The nanobody covers a mostly helical surface of the chromosome partitioning protein ParA from Gammaproteobacteria. Along one helix, small and nonpolar side chains lie among glutamates and an arginine; beyond a short loop, another helical stretch offers an exposed isoleucine amid charged and polar residues.

Target sequence: MSIQNIRLLLNQLQDEIRTTDLDPETRRMIEDLEAEVQSVHDIDSDDADRDMDGADTTQIAEQATLLETRFAAEHPTAERVMREIINTLARIGI

Starting nanobody: QVQLVESGGGLVQAGGSLRLSCAASERIDSFAWMGWFRQAPGKEREFVAAIVMSSGITDYADSVKGRFTISRDNNKNTISLQMNSLKPEDTAVYYCAALGLVSDGGRREYYRHWGQGTQVTVSS

Backbone model:
Amino acid sequence: MSIQNIRLLLNQLQDEIRTTDLDPETRRMIEDLEAEVQSVHDIDSDDADRDMDGADTTQIAEQATLLETRFAAEHPTAERVMREIINTLARIGI
Amino acid sequence: QVQLVESGGGLVQAGGSLRLSCAASERIDSFAWMGWFRQAPGKEREFVAAIVMSSGITDYADSVKGRFTISRDNNKNTISLQMNSLKPEDTAVYYCAALGLVSDGGRREYYRHWGQGTQVTVSS
């Protein structure tokens, strides 16, 4: 239960939005979130129980929350994936 | 169960202002976000504005940036939307929404909640 679960959910999101007509700002927000998640993932995660702690996970949670609000109106499948990302972060105590 | 109740809608001339308010039945500092959405007749519901509760960061749809301001009042347990320079295109039912944290068997899960909406009509 680690940053790798978040990466899998982001891959799901990319599949869902591949054919969706998203505005440029929303696409940029997704790219920013992916970059933030990748920067945390590039840290050695052999200690899976402790890889989602501190300021980096706070920023991921804020970015995911902003994206979820954008999807909540018109993109219900993408919203559900974003909400699961938020819930995954909540389960690990951030 | 989270309940959200909007108020402040009405009829206003183009160029005018309105202030919407949304009261929550749970403490708003426990939500991930609260925000405003709107739906015009025959259109899909669209995002207007949101505030991330942990940081106070706000976000706005491009169509309302510079004209609308979202704010919160933890003492009154409300959020507000100040809408200035209103245009006929802003005519819609405005909904308050939130992503609220609910305990589920010792786990915390976020669920989305909607208000019932308040009508805003901007005449030209």

Structures and outcomes are computed rather than measured, so every effect on binding is a judgment drawn from a predicted interface. All mutations are in the nanobody, which is numbered sequentially rather than by an antibody convention.

## Trial 1: positions 32, 55, 112

With p.Ala32Tyr, p.Ser55Ala and p.Arg112Thr, the variant ranks worse than the starting design. Arg112, in CDR3, lay against target Ala72 and formed a salt bridge with Glu79, which a short, neutral threonine cannot do. Ala32 and Ser55 only grazed the target. The variant has no reliable pose, so the cause remains open.

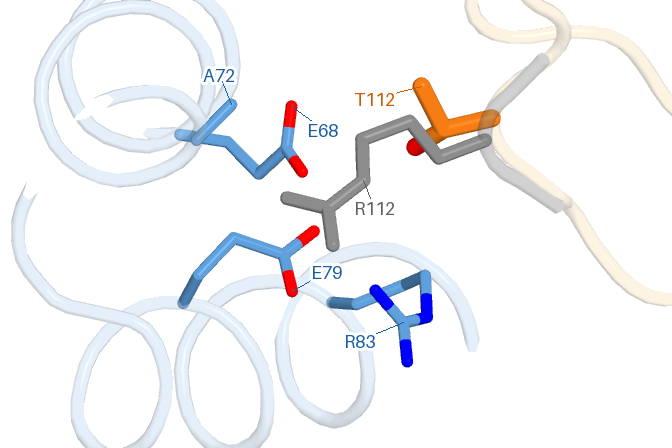
The p.Arg112Thr site near target Glu68, Ala72, Glu79 and Arg83, with the old side chain gray, the new one orange and target residues blue. Dashes in these pictures mark polar contacts in a single prediction; the discussion ignores those that don't recur across predictions.

## Trial 2: positions 107, 112

The pair p.Arg107Asp and p.Arg112Ile ranks better and becomes the running best. Arg107, in CDR3, sat against target Arg91, positive beside positive; the aspartate makes no lasting contact. Ile112 gives up the salt bridge but still packs against target Ala72 and Glu79. Relief of charge repulsion is a plausible explanation, although neither mutation is tested alone.

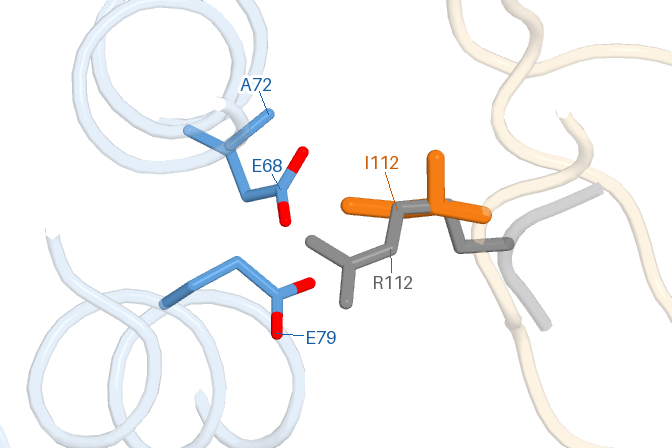
The p.Arg112Ile site with target Glu68, Ala72 and Glu79.

## Trial 3: positions 59, 99

Adding p.Asp59Glu and p.Leu99Ile gives a variant that ranks far worse, with no dependable pose. Asp59, in CDR2, paired with target Arg70 while lying near the like-charged Glu25. Leu99, in CDR3, nestled against target Glu68, Arg83 and Ile86. Both mutations are conservative, so exact length or branching may matter at one or both sites.

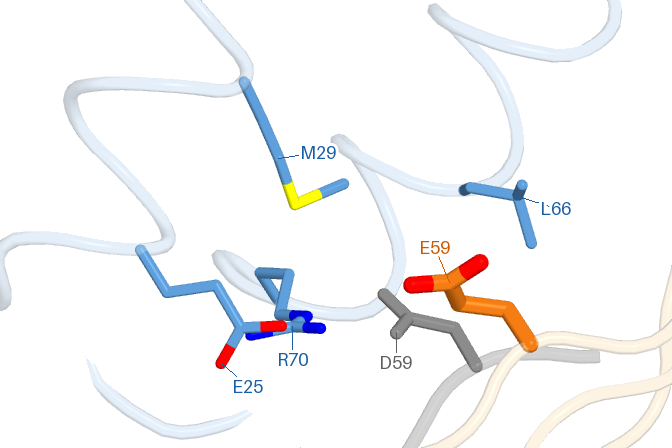
The p.Asp59Glu site with target Glu25, Met29, Leu66 and Arg70.

## Trial 4: positions 52, 59

The combination of p.Val52Tyr and p.Asp59Tyr ranks far worse than the running best. Val52, in CDR2, rested on target Thr65 and Leu66, and tyrosine at 59 removes the charge that paired with target Arg70. The prediction settles on no clear pose, leaving added bulk and lost charge as possible causes.

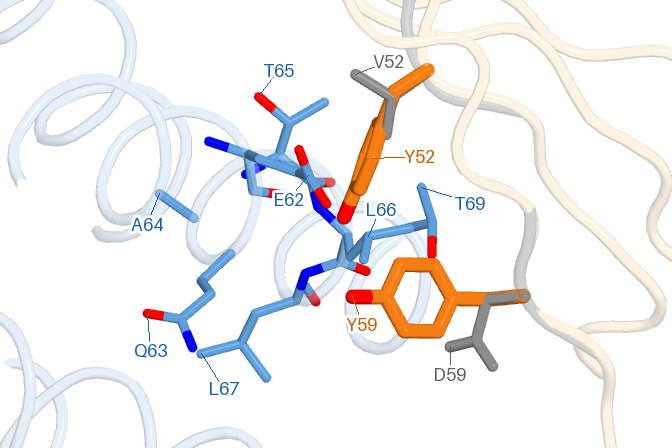
The p.Val52Tyr and p.Asp59Tyr variant laid onto the earlier design's pose, near target Glu62, Thr65, Leu66 and Thr69.

## Trial 5: positions 110, 111

With p.Tyr110Trp and p.Tyr111Met in CDR3, the design ranks worse. Tyr110 packed against target Arg83, Ile86 and Asn87, with a backbone hydrogen bond to Asn87. Tryptophan still meets Asn87, but the backbone bond shifts to Arg83 and the Ile86 packing disappears, suggesting that the larger ring fits less well. Position 111 only brushes target Arg83 either way.

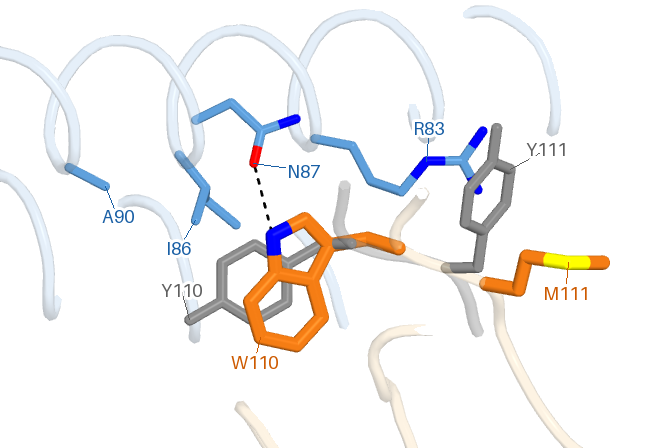
The p.Tyr110Trp and p.Tyr111Met sites with target Arg83, Ile86, Asn87 and Ala90.

## Trial 6: positions 33, 59, 109

Together, p.Trp33Phe, p.Asp59Glu and p.Glu109Phe rank far worse, and the pose is uncertain. Trp33, in CDR1, covered target Thr65, Thr69 and Ala72 and hydrogen-bonded to Glu68, a bond phenylalanine's ring cannot make. Glu109, in CDR3, only skimmed target Asn87 and Arg91. The recurrence of p.Asp59Glu casts suspicion on it without isolating it.

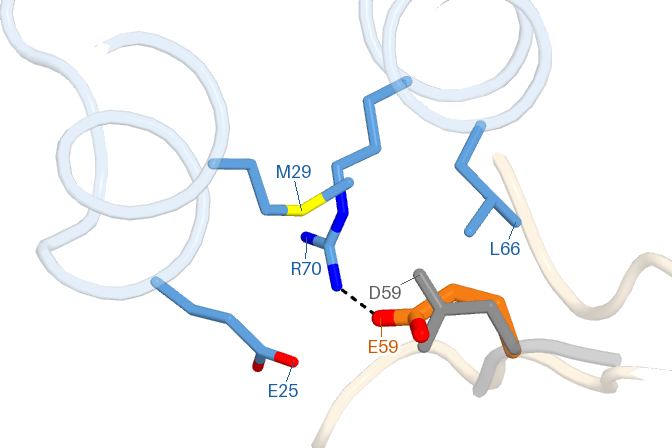
The p.Asp59Glu site among target Glu25, Met29, Leu66 and Arg70.

## Trial 7: positions 50, 55, 110

A variant carrying p.Ala50Met, p.Ser55Tyr and p.Tyr110Phe ranks far worse and cannot be placed reliably. Ala50, in CDR2, sat directly on target Thr69, where methionine may be too large. Tyrosine also adds bulk at 55, near target Glu62, while phenylalanine at 110 keeps the ring that faced target Ile86.

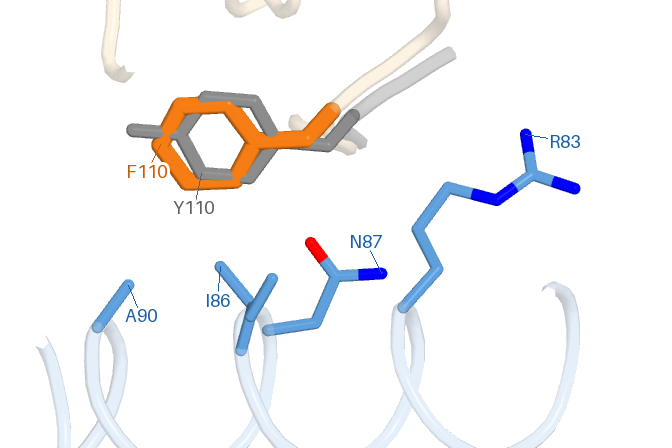
The p.Tyr110Phe site with target Arg83, Ile86, Asn87 and Ala90.

## Trial 8: positions 50, 57, 111

The set p.Ala50Gln, p.Ile57Met and p.Tyr111Asp ranks far worse. Gln50 adds a hydrogen bond to target Thr69 and reaches Leu66; Met57, in CDR2, extends its packing from target Glu62 to Leu66; and Asp111 pairs with target Arg83. However, the nanobody's Tyr110 loses its packing on target Arg83 and Asn87, and Ile112 leaves target Ala72. The new contacts may come at the expense of CDR3's fit.

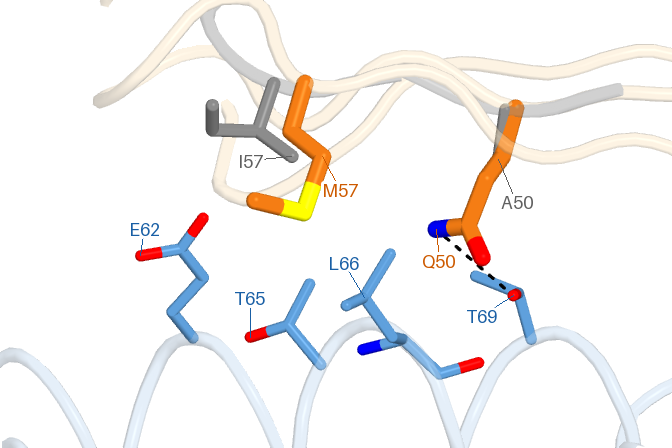
The p.Ala50Gln and p.Ile57Met sites with target Glu62, Thr65, Leu66 and Thr69.

## Trial 9: positions 50, 99

Introducing p.Ala50Arg and p.Leu99Tyr makes the design rank far worse, without a trustworthy pose. Both enlarge side chains that were already packed, Ala50 against target Thr69 and Leu99 against target Glu68, Arg83 and Ile86. Crowding is a reasonable guess, consistent with the other large replacements at 50.

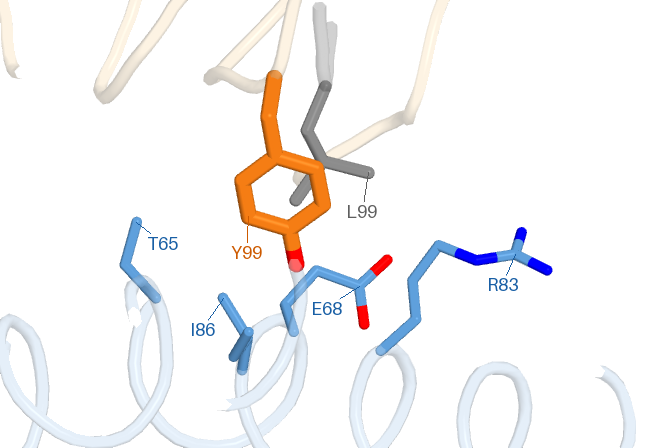
The p.Leu99Tyr site with target Thr65, Glu68, Arg83 and Ile86.

## Trial 10: positions 31, 55, 112

With p.Phe31Ile, p.Ser55Arg and p.Ile112Leu, the ranking is about the same, so the running best stays. Position 31, in CDR1, has no persistent contact before or after. Arg55 gains a salt bridge to target Glu62, while Leu112 keeps target Glu79 but loses Ala72. Hydrogen bonds from the nanobody's Trp33 to target Glu68 and from its Tyr60 backbone to target Arg70 also vanish, so gains and losses may cancel.

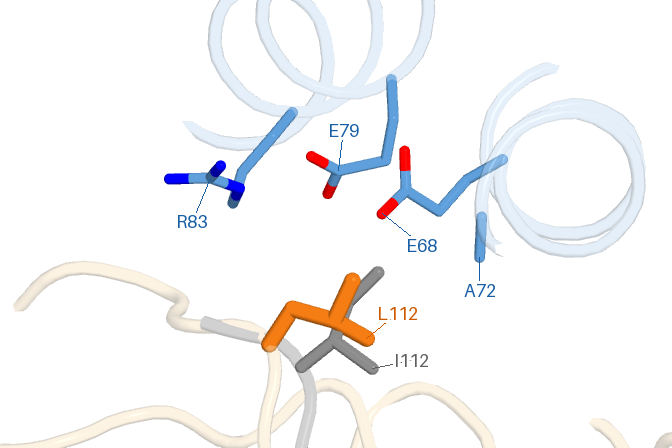
The p.Ile112Leu site with target Glu68, Ala72, Glu79 and Arg83.

## Trial 11: positions 52, 53, 107

The variant with p.Val52Leu, p.Met53Ile and p.Asp107Ser ranks better, and all its mutations are carried forward. Leu52 keeps valine's contacts with target Thr65 and Leu66 and extends to Glu62. Positions 53 and 107 make no sustained contact in either form. Fuller nonpolar coverage of the helix by leucine is the likeliest reading, though it is not isolated.

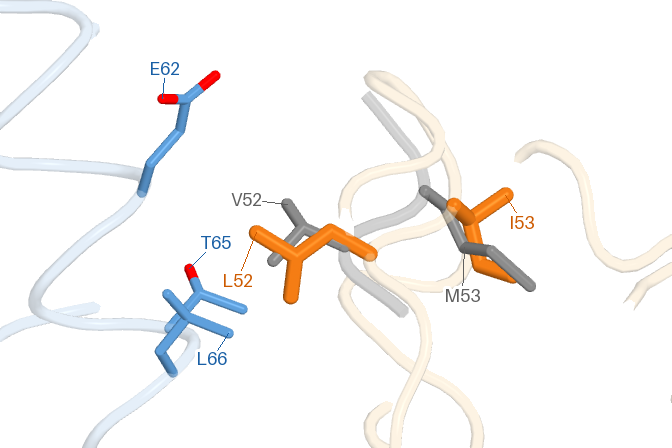
The p.Val52Leu and p.Met53Ile sites with target Glu62, Thr65 and Leu66.

## Trial 12: positions 52, 111, 112

Combining p.Leu52Gly, p.Tyr111Leu and p.Ile112Phe ranks far worse than the new running best. Glycine strips away the packing on target Glu62 and Thr65 and leaves only a glancing contact with Leu66, probably a substantial cost. Phe112 trades target Glu79 for Ala72, and position 111 remains at the fringe of target Arg83.

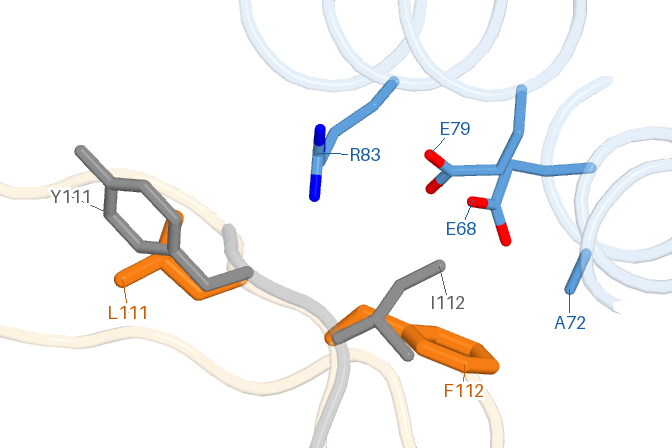
The p.Ile112Phe and p.Tyr111Leu sites with target Glu68, Ala72, Glu79 and Arg83.

## Trial 13: positions 33, 111, 112

With p.Trp33Ala, p.Tyr111Lys and p.Ile112Arg, the design ranks far better and becomes the running best. Alanine gives up tryptophan's broad packing on target Thr65, Glu68, Thr69 and Ala72, and Lys111 scarcely meets target Arg83. Arg112 leaves the isoleucine's contact with target Glu79 to form a salt bridge with Glu68, a hydrogen bond to Thr69 and packing on Ala72.

The starting design also had Arg112, but there it paired with target Glu79. Removing the indole plausibly opens a route to Glu68, so the mutations at 33 and 112 may work as a pair.

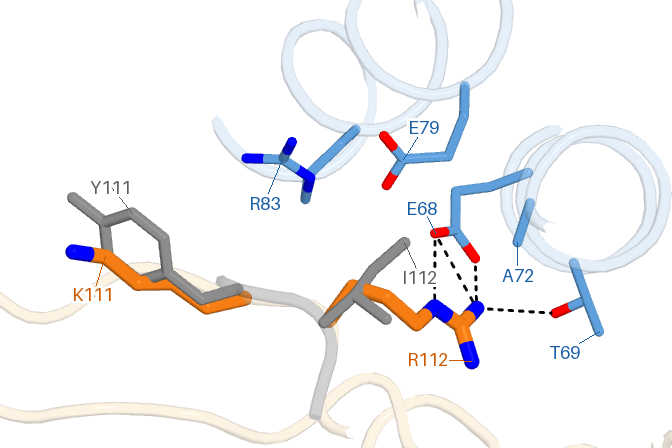
The p.Ile112Arg and p.Tyr111Lys sites with target Glu68, Thr69, Ala72, Glu79 and Arg83.

## Trial 14: positions 52, 111

The mutations p.Leu52Asn and p.Lys111Arg together rank worse. Polar asparagine only grazes target Glu62, Thr65 and Leu66, where leucine packed, and the nanobody's Ile57 also loses target Leu66. Position 111 stays marginal, so weakened nonpolar packing is the more likely cause.

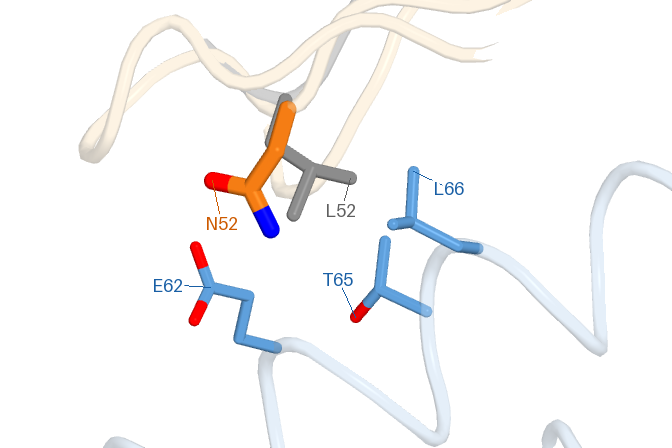
The p.Leu52Asn site with target Glu62, Thr65 and Leu66.

## Trial 15: positions 52, 109

With p.Leu52Lys and p.Glu109Leu, the variant ranks worse. Lysine still lies along target Glu62 and Thr65, but neither it nor the nanobody's Ile57 packs on target Leu66. In the running best, Glu109 forms a salt bridge with target Arg91; leucine exchanges that for packing on Asn87. Either loss could account for the drop.

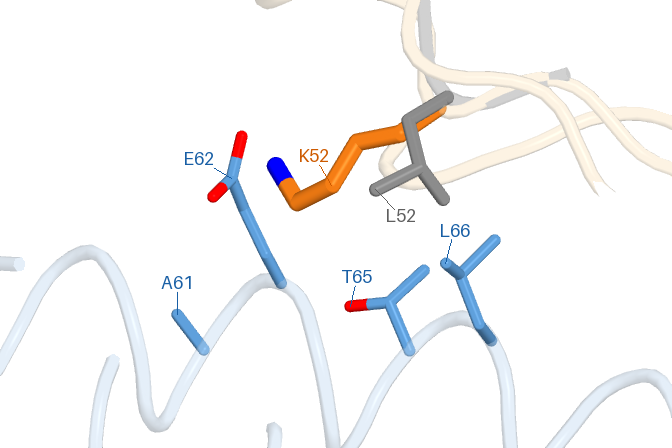
The p.Leu52Lys site with target Ala61, Glu62, Thr65 and Leu66.

## Trial 16: positions 52, 57, 110

The set p.Leu52Tyr, p.Ile57Thr and p.Tyr110Phe ranks roughly level with the running best and is not kept. Tyr52 preserves leucine's contacts and adds target Ala61, while Thr57 trades target Leu66 for a hydrogen bond to Glu62. Phe110 retains target Ile86 and Asn87 and adds a backbone bond to Arg83, so the hydroxyl seems dispensable. Tyrosine can evidently fit at 52 here, which points toward position 59 as the trouble in trial 4.

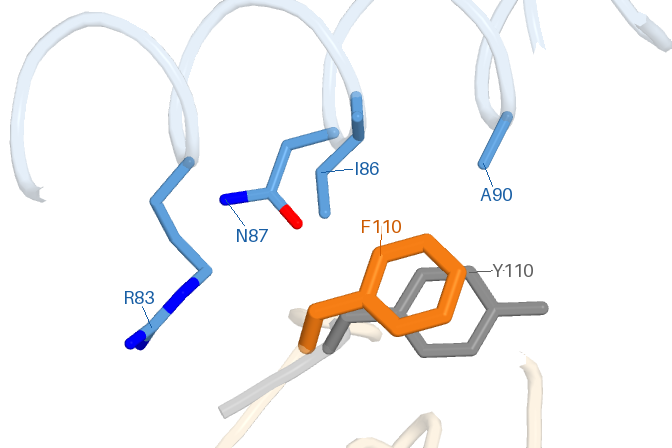
The p.Tyr110Phe site beside target Arg83, Ile86, Asn87 and Ala90.

## Trial 17: positions 32, 57

Pairing p.Ala32Tyr with p.Ile57Asn ranks far worse. Tyr32, in CDR1, reaches target Ile86, where alanine only brushed Thr65. Asn57 gives up target Leu66 and hardly engages Glu62. Since threonine at 57 also lost Leu66 without a comparable fall, these contacts do not fully explain the result.

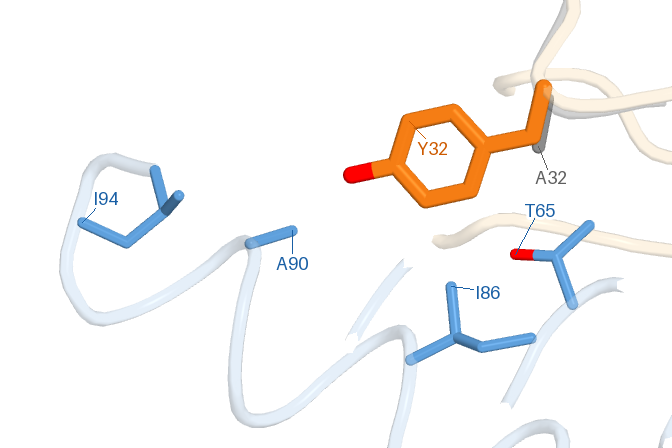
The p.Ala32Tyr site with target Thr65, Ile86, Ala90 and Ile94.

## The overall best design

The design from trial 13 ranks far better than the start and has a confidently predicted interface. It carries p.Trp33Ala, p.Val52Leu, p.Met53Ile, p.Arg107Ser and p.Tyr111Lys, with arginine restored at 112.

Final nanobody: QVQLVESGGGLVQAGGSLRLSCAASERIDSFAAMGWFRQAPGKEREFVAAILISSGITDYADSVKGRFTISRDNNKNTISLQMNSLKPEDTAVYYCAALGLVSDGGSREYKRHWGQGTQVTVSS

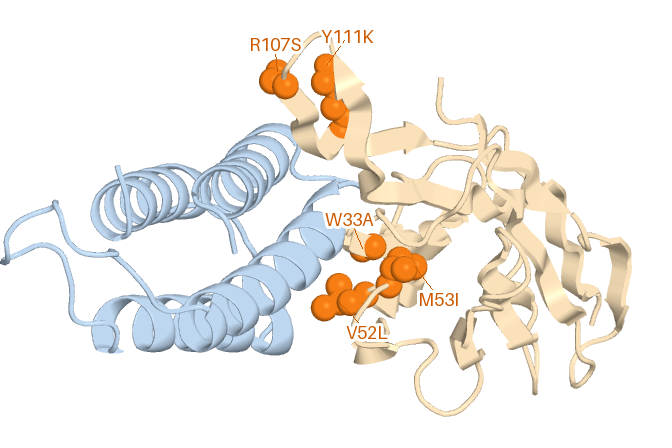
The whole final complex, with the target pale blue, the nanobody pale orange and side chains that differ from the start as orange spheres.

## What this target wants

The predictions favor nonpolar coverage of target Thr65, Leu66, Thr69 and Ala72. On the nanobody, that means leucine or perhaps tyrosine at 52, isoleucine at 57, a small residue at 50, and the framework rings of Phe37, Phe47 and Trp114. Around target Ile86, they favor Leu99 and a single aromatic ring at 110.

The favored charge pairs join the nanobody's Asp59 to target Arg70, Glu109 to target Arg91, and Arg112 to target Glu68, the last apparently helped by a small residue at 33.

The predictions argue against bulk at nanobody positions 32 and 50, glycine, asparagine or lysine at 52, tryptophan at 110, replacing Asp59 or Leu99, and a positive charge at 107 beside target Arg91. Each of these was tested alongside other mutations, so the patterns that recur deserve the most weight.